The target is a bacterial rhodanese-like domain-containing protein.

Target sequence: MVVTSISRDEINSKLNKGEKIILVEALPKKYYDDMHLPGAINIPHDEVDRLAPQLLPDRSAEIIVYCASLPCPNSEIAAKRLMTLGYSNVKEYREGKQDWHEAGLPVVEQPR

Starting binder sequence: SEDEEEEMIRGYARRFRERGISEREAREVARRFIEMERRMNREAGGRRRRRPWWMISPNELRRFIREVLRRLRQ

A model of the two together, with the target as the first chain:
């Protein structure tokens, strides 16, 4: 099972055009709370089966899963689980929120 | 849990194998990377938000992998 990749610039382009996409952060809640992409929801990789039915009711929606950075496997794990559950339009942003943040794009951060 | 840790080890190892590292070595690199993350997480409270412990740079990752492999091959 191979997860289709999507780049930072493609995501940003879709957001700028007003395309309906769902950004999913596959990290534990405390890392999502620390920093995440604007509008992203949190589905930790080990909670997909439990949370996806509630949070992602449309199985045809365009879903983009990301985690921290390139070595992080959470997004691939979560994306594969979503595909197994019948989500038909799942992509992975492999470079993750590190890439997004370093490009100067806006993030939501929790104050210290 | 042990099952969650093993899933993460397999996931990281798969990422490291994409870099051409053997399966056996990739699992050990993965184990050490997870240990590093765990240690850094316990010491959280860094001075800069641009490079938190969970956002390793490509150069740092290459250096980490090279050092682990060097030790394994001695």
């Amino acid at each position: 099972m191979v997860v289709t990749s999507i780049s930072r610039d493609e995501i940003n382009s879709k957001l700028n055009k007003g395309e309906k996409i769902i950004l999913v952060e596959a990290l534990p809640k405390k890392y999502y709370d620390d920093m995440h992409l604007p509008g992203a929801i949190n589905i930790p990789h080990d909670e997909v089966d439990r949370l996806a039915p509630q949070l992602l009711p449309d199985r045809s929606a365009e879903i983009i899963v990301y985690c921290a950075s390139l070595p992080c496997p959470n997004s691939e794990i979560a994306a594969k689980r979503l595909m197994t559950l019948g989500y038909s339009n799942v992509k992975e942003y492999r470079e993750g929120k590190q890439d997004w943040h370093e490009a100067g794009l806006p993030v939501v951060e929790q104050p210290r | 849990s042990e099952d969650e840790e093993e899933e993460m080890i397999r996931g990281y190892a798969r990422r490291f194998r994409e870099r051409g590292i053997s399966e056996r070595e990739a699992r050990e690199v993965a184990r050490r990377f997870i240990e590093m993350e765990r240690r850094m997480n316990r010491e959280a409270g860094g001075r800069r938000r641009r490079r938190p412990w969970w956002m390793i740079s490509p150069n740092e990752l290459r250096r980490f992998i090279r050092e682990v492999l060097r030790r394994l091959r001695q």

All structures and effects on binding described here are computed predictions, not measurements.

## Variant 1

What happens when the starting binder receives Y12F+L61F, in helices 1 and 3?

Prediction: It is predicted to bind worse. Binder Y12 originally rests against target P71 and P73, and binder L61 also meets P71. The variant has no reliable modelled placement, so either the missing hydroxyl at 12 or the added bulk at 61 could be responsible.

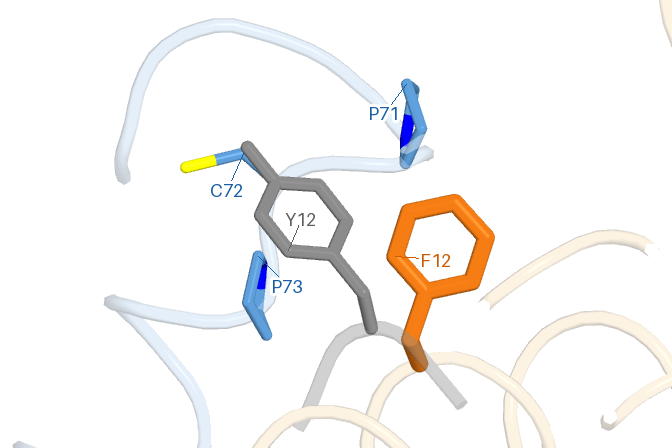
Y12F beside target P71, C72 and P73, with the old side chain gray, the new one orange and target residues blue. These views use one predicted model apiece and draw its polar contacts as dashes; the description keeps to bonds found in a majority of the models.

## Variant 2

How do charges at the same positions, Y12R+L61E, affect the starting design?

Prediction: They bring a predicted loss, with no dependable bound structure. Charged groups are probably poor replacements for the ring and hydrocarbon that cover the target's nonpolar prolines, though their individual effects are unknown.

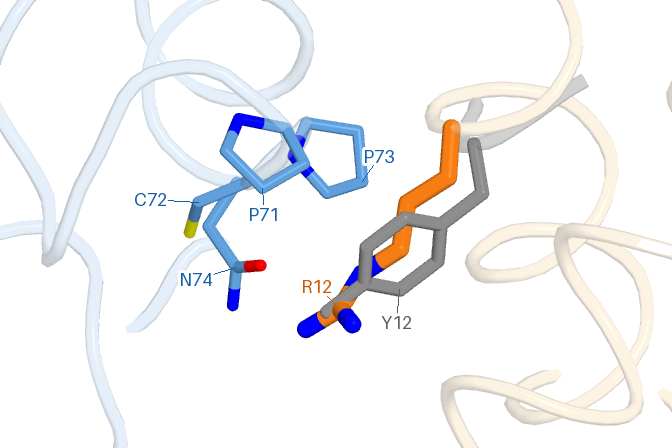
Y12R overlaid on the earlier pose, near target P71, C72, P73 and N74.

## Variant 3

What does F16Y, in helix 1, do on its own?

Prediction: This variant is expected to bind worse than the start. Binder F16 lies against target P71, and tyrosine adds only a hydroxyl. Its placement is uncertain, but a polar group may be hard to accommodate in this nonpolar contact.

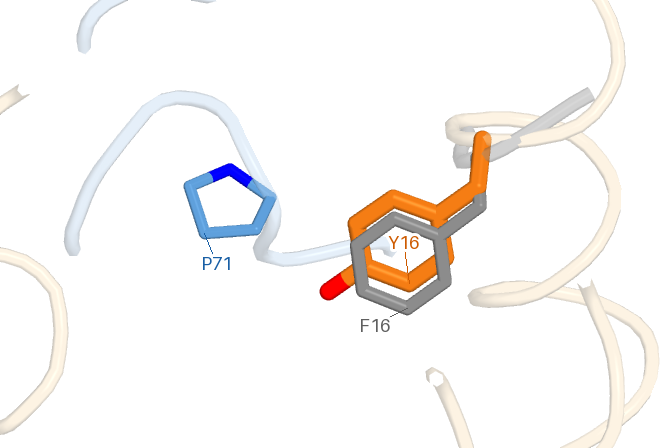
F16Y superimposed on the earlier pose, beside target P71.

## Variant 4

What follows from shortening a helix 1 side chain with R15A?

Prediction: A predicted loss follows. Binder R15 leans on target P71, hydrogen bonds to the C72 backbone and forms a salt bridge with E92. The variant cannot be placed reliably, but alanine's methyl group can make neither polar interaction, which probably outweighs any relief of repulsion from target R94.

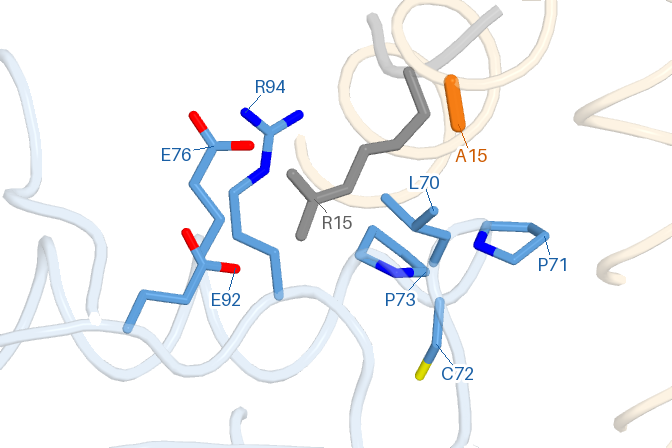
R15A among target P71, C72, E76, E92 and R94.

## Variant 5

How does the starting design fare with F16Y+F33M?

Prediction: It is predicted to bind worse, and its bound position is unresolved. Binder F33, in helix 2, only grazes target P71, the proline that binder F16 covers. Since F16Y is unfavorable alone, the result shows only that a flexible methionine at 33 does not rescue it.

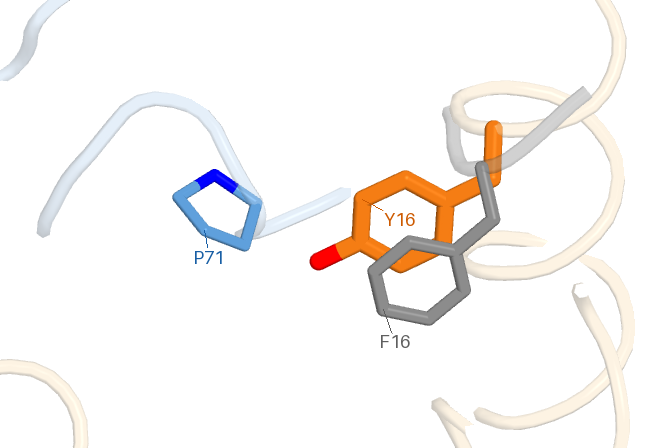
F16Y next to target P71.

## Variant 6

What is the effect of R19M, which removes a charge from helix 1?

Prediction: It gives a predicted gain and becomes the best design so far. Neither arginine nor methionine holds a consistent target contact here, although binder Y12 now also reaches target C72. The benefit may be indirect, through a subtle change in how the helix sits.

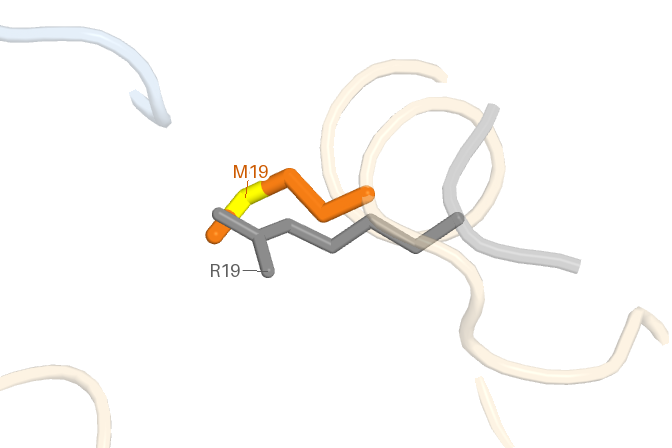
R19M, with no target residue near enough to be drawn.

## Variant 7

With M19 carried forward, what comes of R14Y+L61Y?

Prediction: The predicted loss is large, and no convincing bound arrangement emerges. Tyrosine cannot reproduce the salt bridge from binder R14 to target E76, and at 61 it may crowd target P71, where leucine fits. Either substitution could dominate.

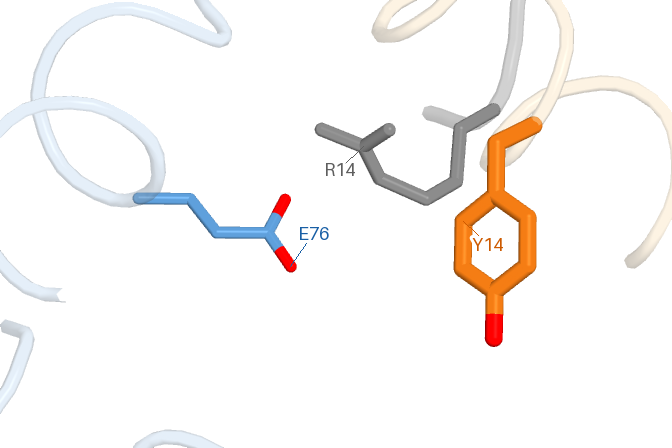
R14Y laid over the earlier pose, beside target E76.

## Variant 8

How does the binder respond to E18I, in helix 1?

Prediction: It is predicted to bind worse than the best design so far. Binder E18 pairs with the positive charge of target R94, which isoleucine cannot do. The new contacts are uncertain, but a branched hydrocarbon plausibly suits this charged patch poorly.

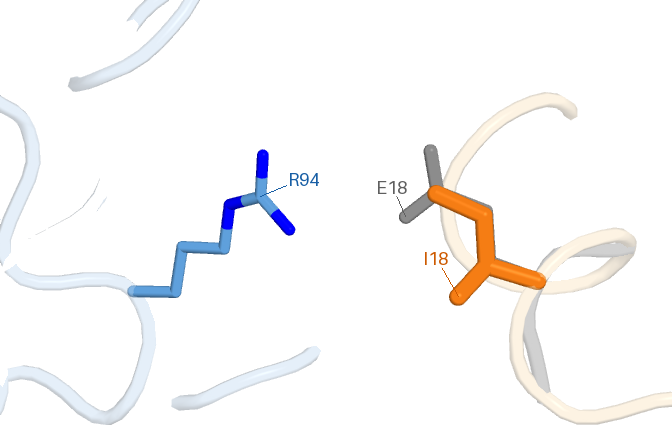
E18I near target R94.

## Variant 9

What results from R14F+R15H+I56T, spanning helix 1 and a loop?

Prediction: The result is a large predicted loss, without a trustworthy placement. The binder's arginines form salt bridges with target E76 and E92, which phenylalanine and a mostly neutral histidine are unlikely to replace. Binder I56 only brushes target Q98, so the helix substitutions are the likelier cause, though they are not isolated.

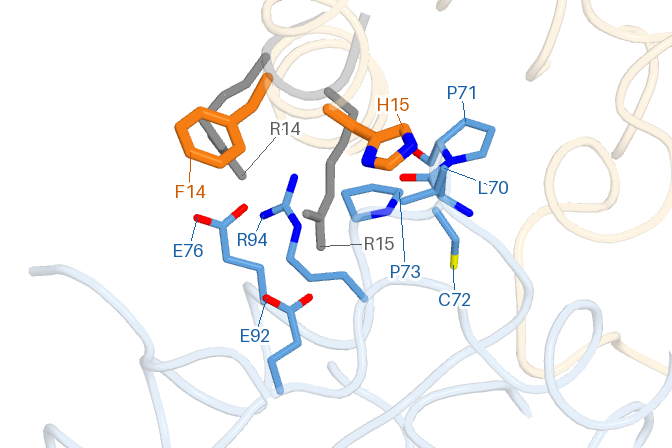
R14F+R15H overlaid on the earlier pose, with target P71, E76, E92 and R94.

## Variant 10

How does R14K+P58R, in helices 1 and 3, compare with the best design so far?

Prediction: It is predicted to bind better, and both substitutions are kept. Binder K14 retains the salt bridge to target E76 without arginine's close approach to the positive target K80. Position 58 trades faint contact with target Q98 and E102 for faint contact with D99. Reduced repulsion may help, but the credit belongs to the pair.

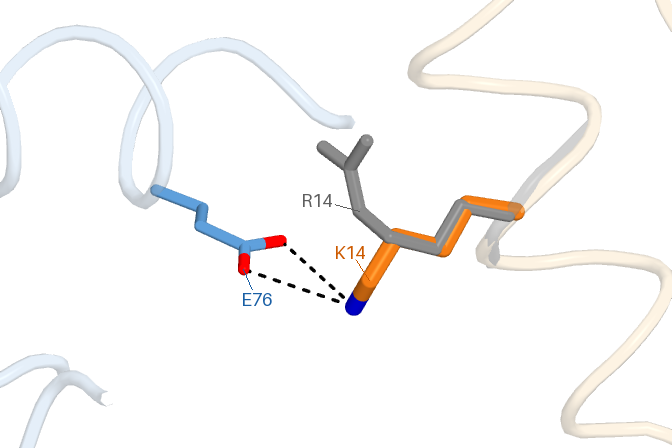
R14K beside target E76.

## Variant 11

What does Y12L+R15K do to this updated design?

Prediction: The pair produces a predicted loss. Binder Y12 spans target P71, C72 and P73, whereas leucine reaches only P71. Binder K15 keeps the bridge to target E92 and hydrogen bonds to the L70 and C72 backbone, but lacks the bridge R15 now makes to E76.

The binder also shifts. Its loop residues P52, W53 and W54 gain contacts, while its M8 and F16 leave target P73 and P71, respectively. Poorer coverage of the prolines is a plausible explanation.

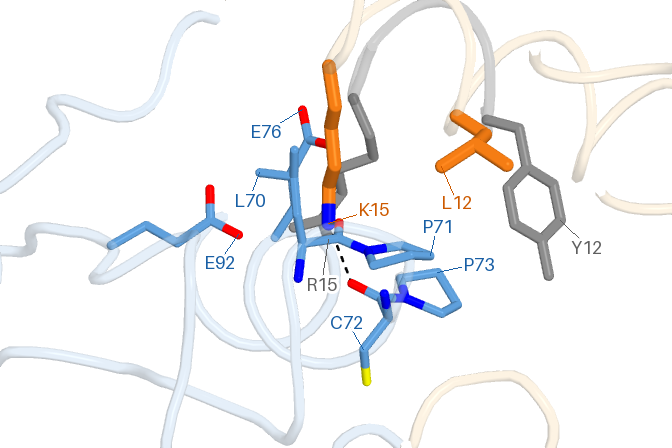
Y12L+R15K with the old binder laid onto the new pose, near target L70 to P73, E76 and E92.

## Variant 12

Does E4V, early in helix 1, alter the outlook?

Prediction: Predicted binding is essentially unchanged, so E4 stays. Valine removes a negative charge near target D46 but finds no lasting contact, while binder R49 gains a salt bridge to target D34. The repulsion at position 4 seems to matter little.

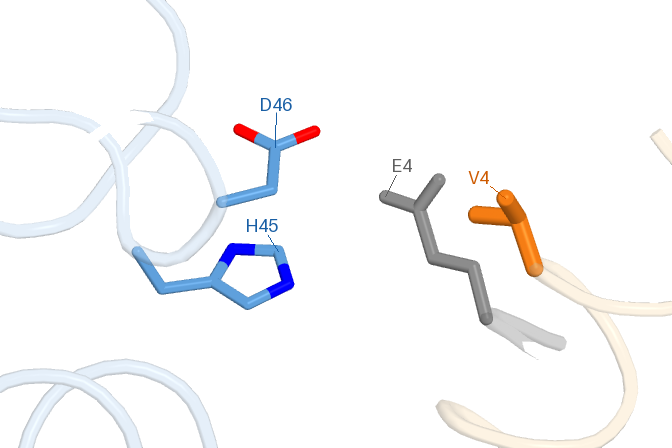
E4V near target H45 and D46.

## Variant 13

What is expected from N41D+E67R, in helices 2 and 3?

Prediction: A large predicted gain makes this the best design so far. Binder D41 preserves asparagine's packing and hydrogen bond with target Y31 and adds a salt bridge to target K30. Adding a complementary charge without changing shape is an attractive explanation. Position 67 has no regular target contact before or after, but an indirect contribution remains possible.

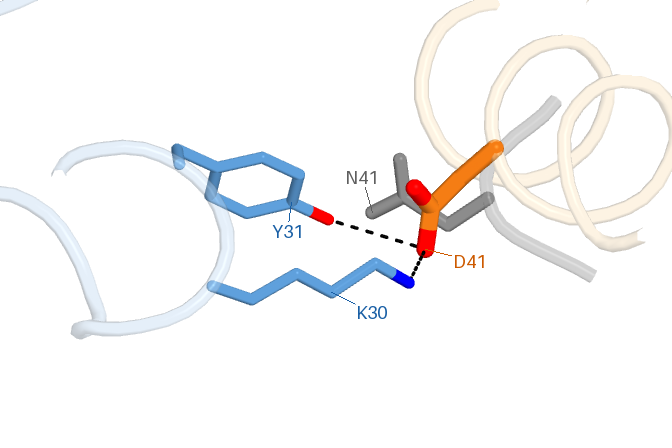
N41D with target K30 and Y31.

## Variant 14

With D41 and R67 in place, how does E18D+M19F+L61A fare?

Prediction: It is predicted to bind far worse. In the best design so far, binder E18 pairs with target R94, binder M19 now lies against target L70 and P71, and binder L61 meets P71. Aspartate shortens the reach, phenylalanine adds rigid bulk and alanine may leave a gap. With no reliable structure, these possibilities stay unresolved.

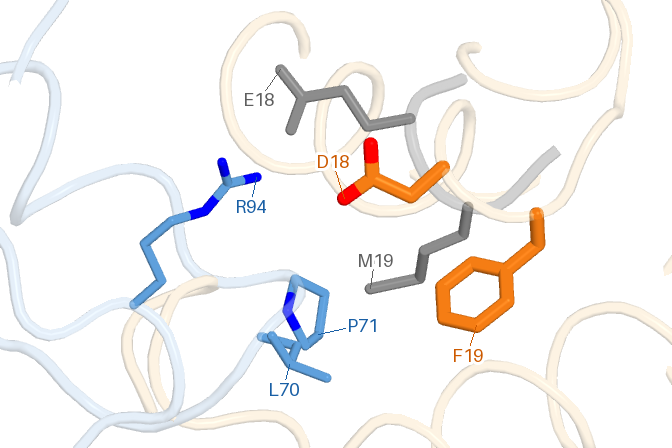
E18D+M19F superimposed on the earlier pose, near target L70, P71 and R94.

## Variant 15

What happens when helix 1 carries R15K+E18R?

Prediction: Modelled binding stays about level, and the pair is not adopted. Binder K15 lies along target P71, C72 and P73 and keeps the E92 salt bridge, but loses the one to E76. Binder R18 takes up E76, while touching the like-charged target R94 that glutamate used to attract. The exchanges may roughly cancel.

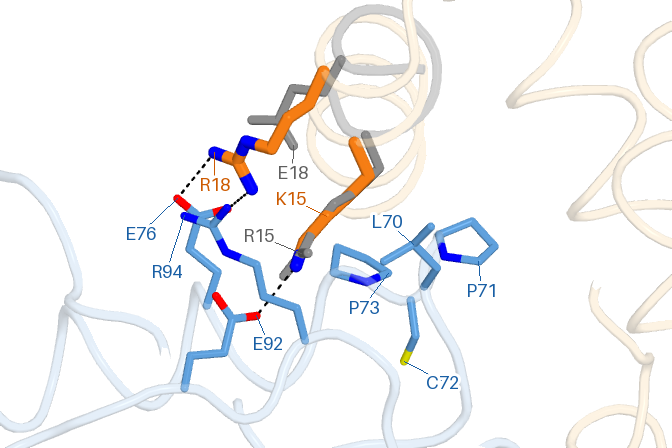
R15K+E18R among target P71, C72, P73, E76, E92 and R94.

## Variant 16

What is the outcome of F33Y+D41N+R58P, in helices 2 and 3?

Prediction: The outcome is a large predicted loss. Binder N41 still contacts target Y31 but gives up the K30 salt bridge. Binder Y33 sits against target P71, as F33 now does, and position 58 remains marginal to the interface. This fits a role for the charge of D41, as in variant 13, although neither variant isolates it.

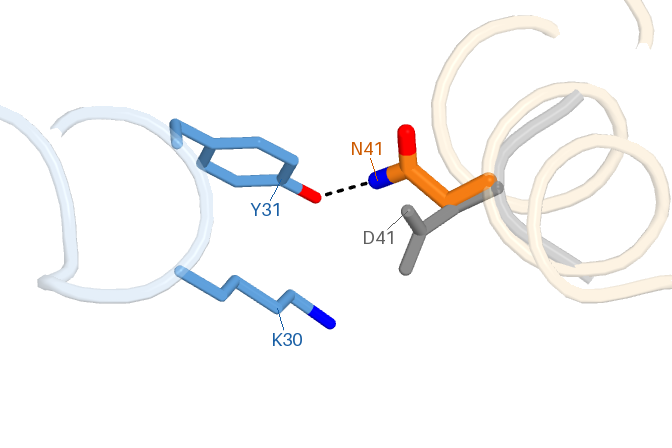
D41N with target K30 and Y31.

## Variant 17

How does a larger side chain, M19W, perform?

Prediction: The variant is predicted to bind worse. Methionine's contacts with target L70 and P71 disappear, and tryptophan establishes no stable replacement. Binder R15 also loses its bridge to target E76, and binder W54 its packing against target D34. The bulky ring may fit poorly enough to disturb the wider interface.

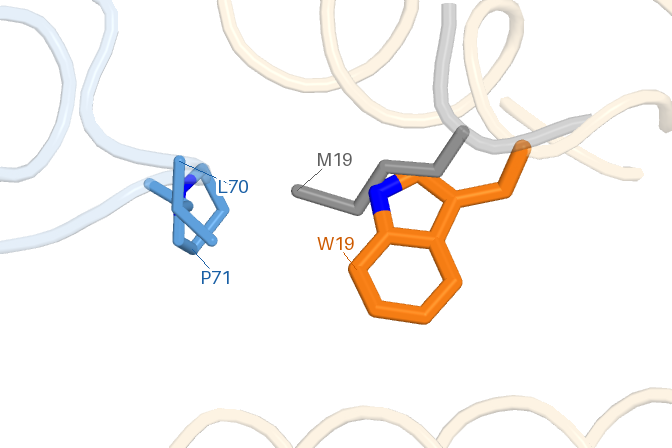
M19W near target L70 and P71.

## Variant 18

What does E37Q+S57T+R66E, across helix 2, the loop and helix 3, bring?

Prediction: It brings a predicted gain, and all three substitutions are kept. Positions 37 and 66 have no persistent target contact in either form. Binder T57 skims target E102 as well as the Q98 that serine brushes, and binder W53 gains a hydrogen bond to target Y31. The loop may settle more favorably, but the contacts do not identify a responsible substitution.

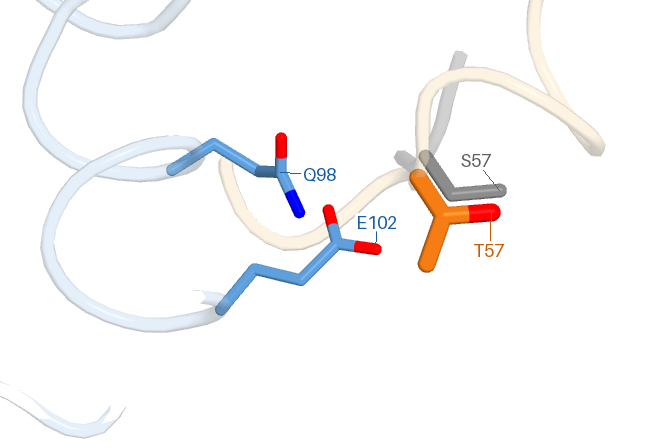
S57T near target Q98 and E102.

## What the predictions favor

Variant 18 is the best design overall. It carries R14K+R19M+E37Q+N41D+S57T+P58R+R66E+E67R and is predicted to bind far better than the start.

Final binder sequence: SEDEEEEMIRGYAKRFREMGISEREAREVARRFIEMQRRMDREAGGRRRRRPWWMITRNELRRFIERVLRRLRQ

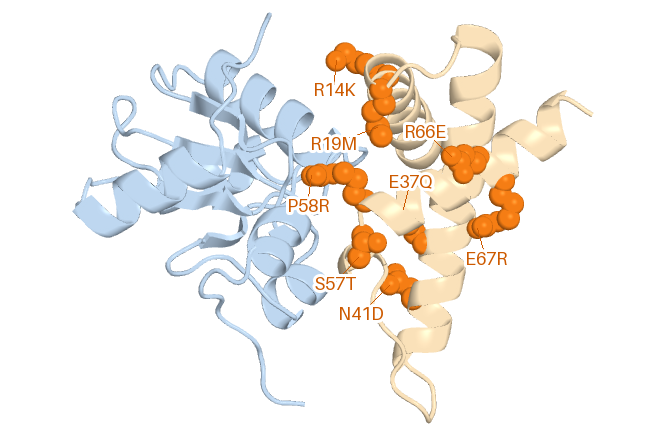
The final complex, with the target pale blue, the binder pale orange and side chains that differ from the start as orange spheres.

The predictions favor a largely nonpolar cover over target P71 to P73, supplied by binder M8, Y12, F16, F33 and L61. Nearby, methionine at 19 does better than arginine or tryptophan, although its direct contacts come and go.

Beside this patch, they favor positive side chains at binder positions 14 and 15, facing target E76 and E92. Position 18 prefers glutamate to isoleucine, yet tolerates arginine alongside K15. Around target Y31, the modelled interface uses the broad rings of binder W53 and W54, which are never substituted, and a short acidic side chain at 41. D41 holds its hydrogen bond to Y31, though its bridge to target K30 is absent from the final model.

The predictions argue against adding a hydroxyl at 16, cutting 15 back to alanine or placing tryptophan at 19. Every combination that replaces Y12 or L61, or removes the charge at 14 or 41, is also a predicted loss, so those features are best preserved even though their separate contributions remain uncertain.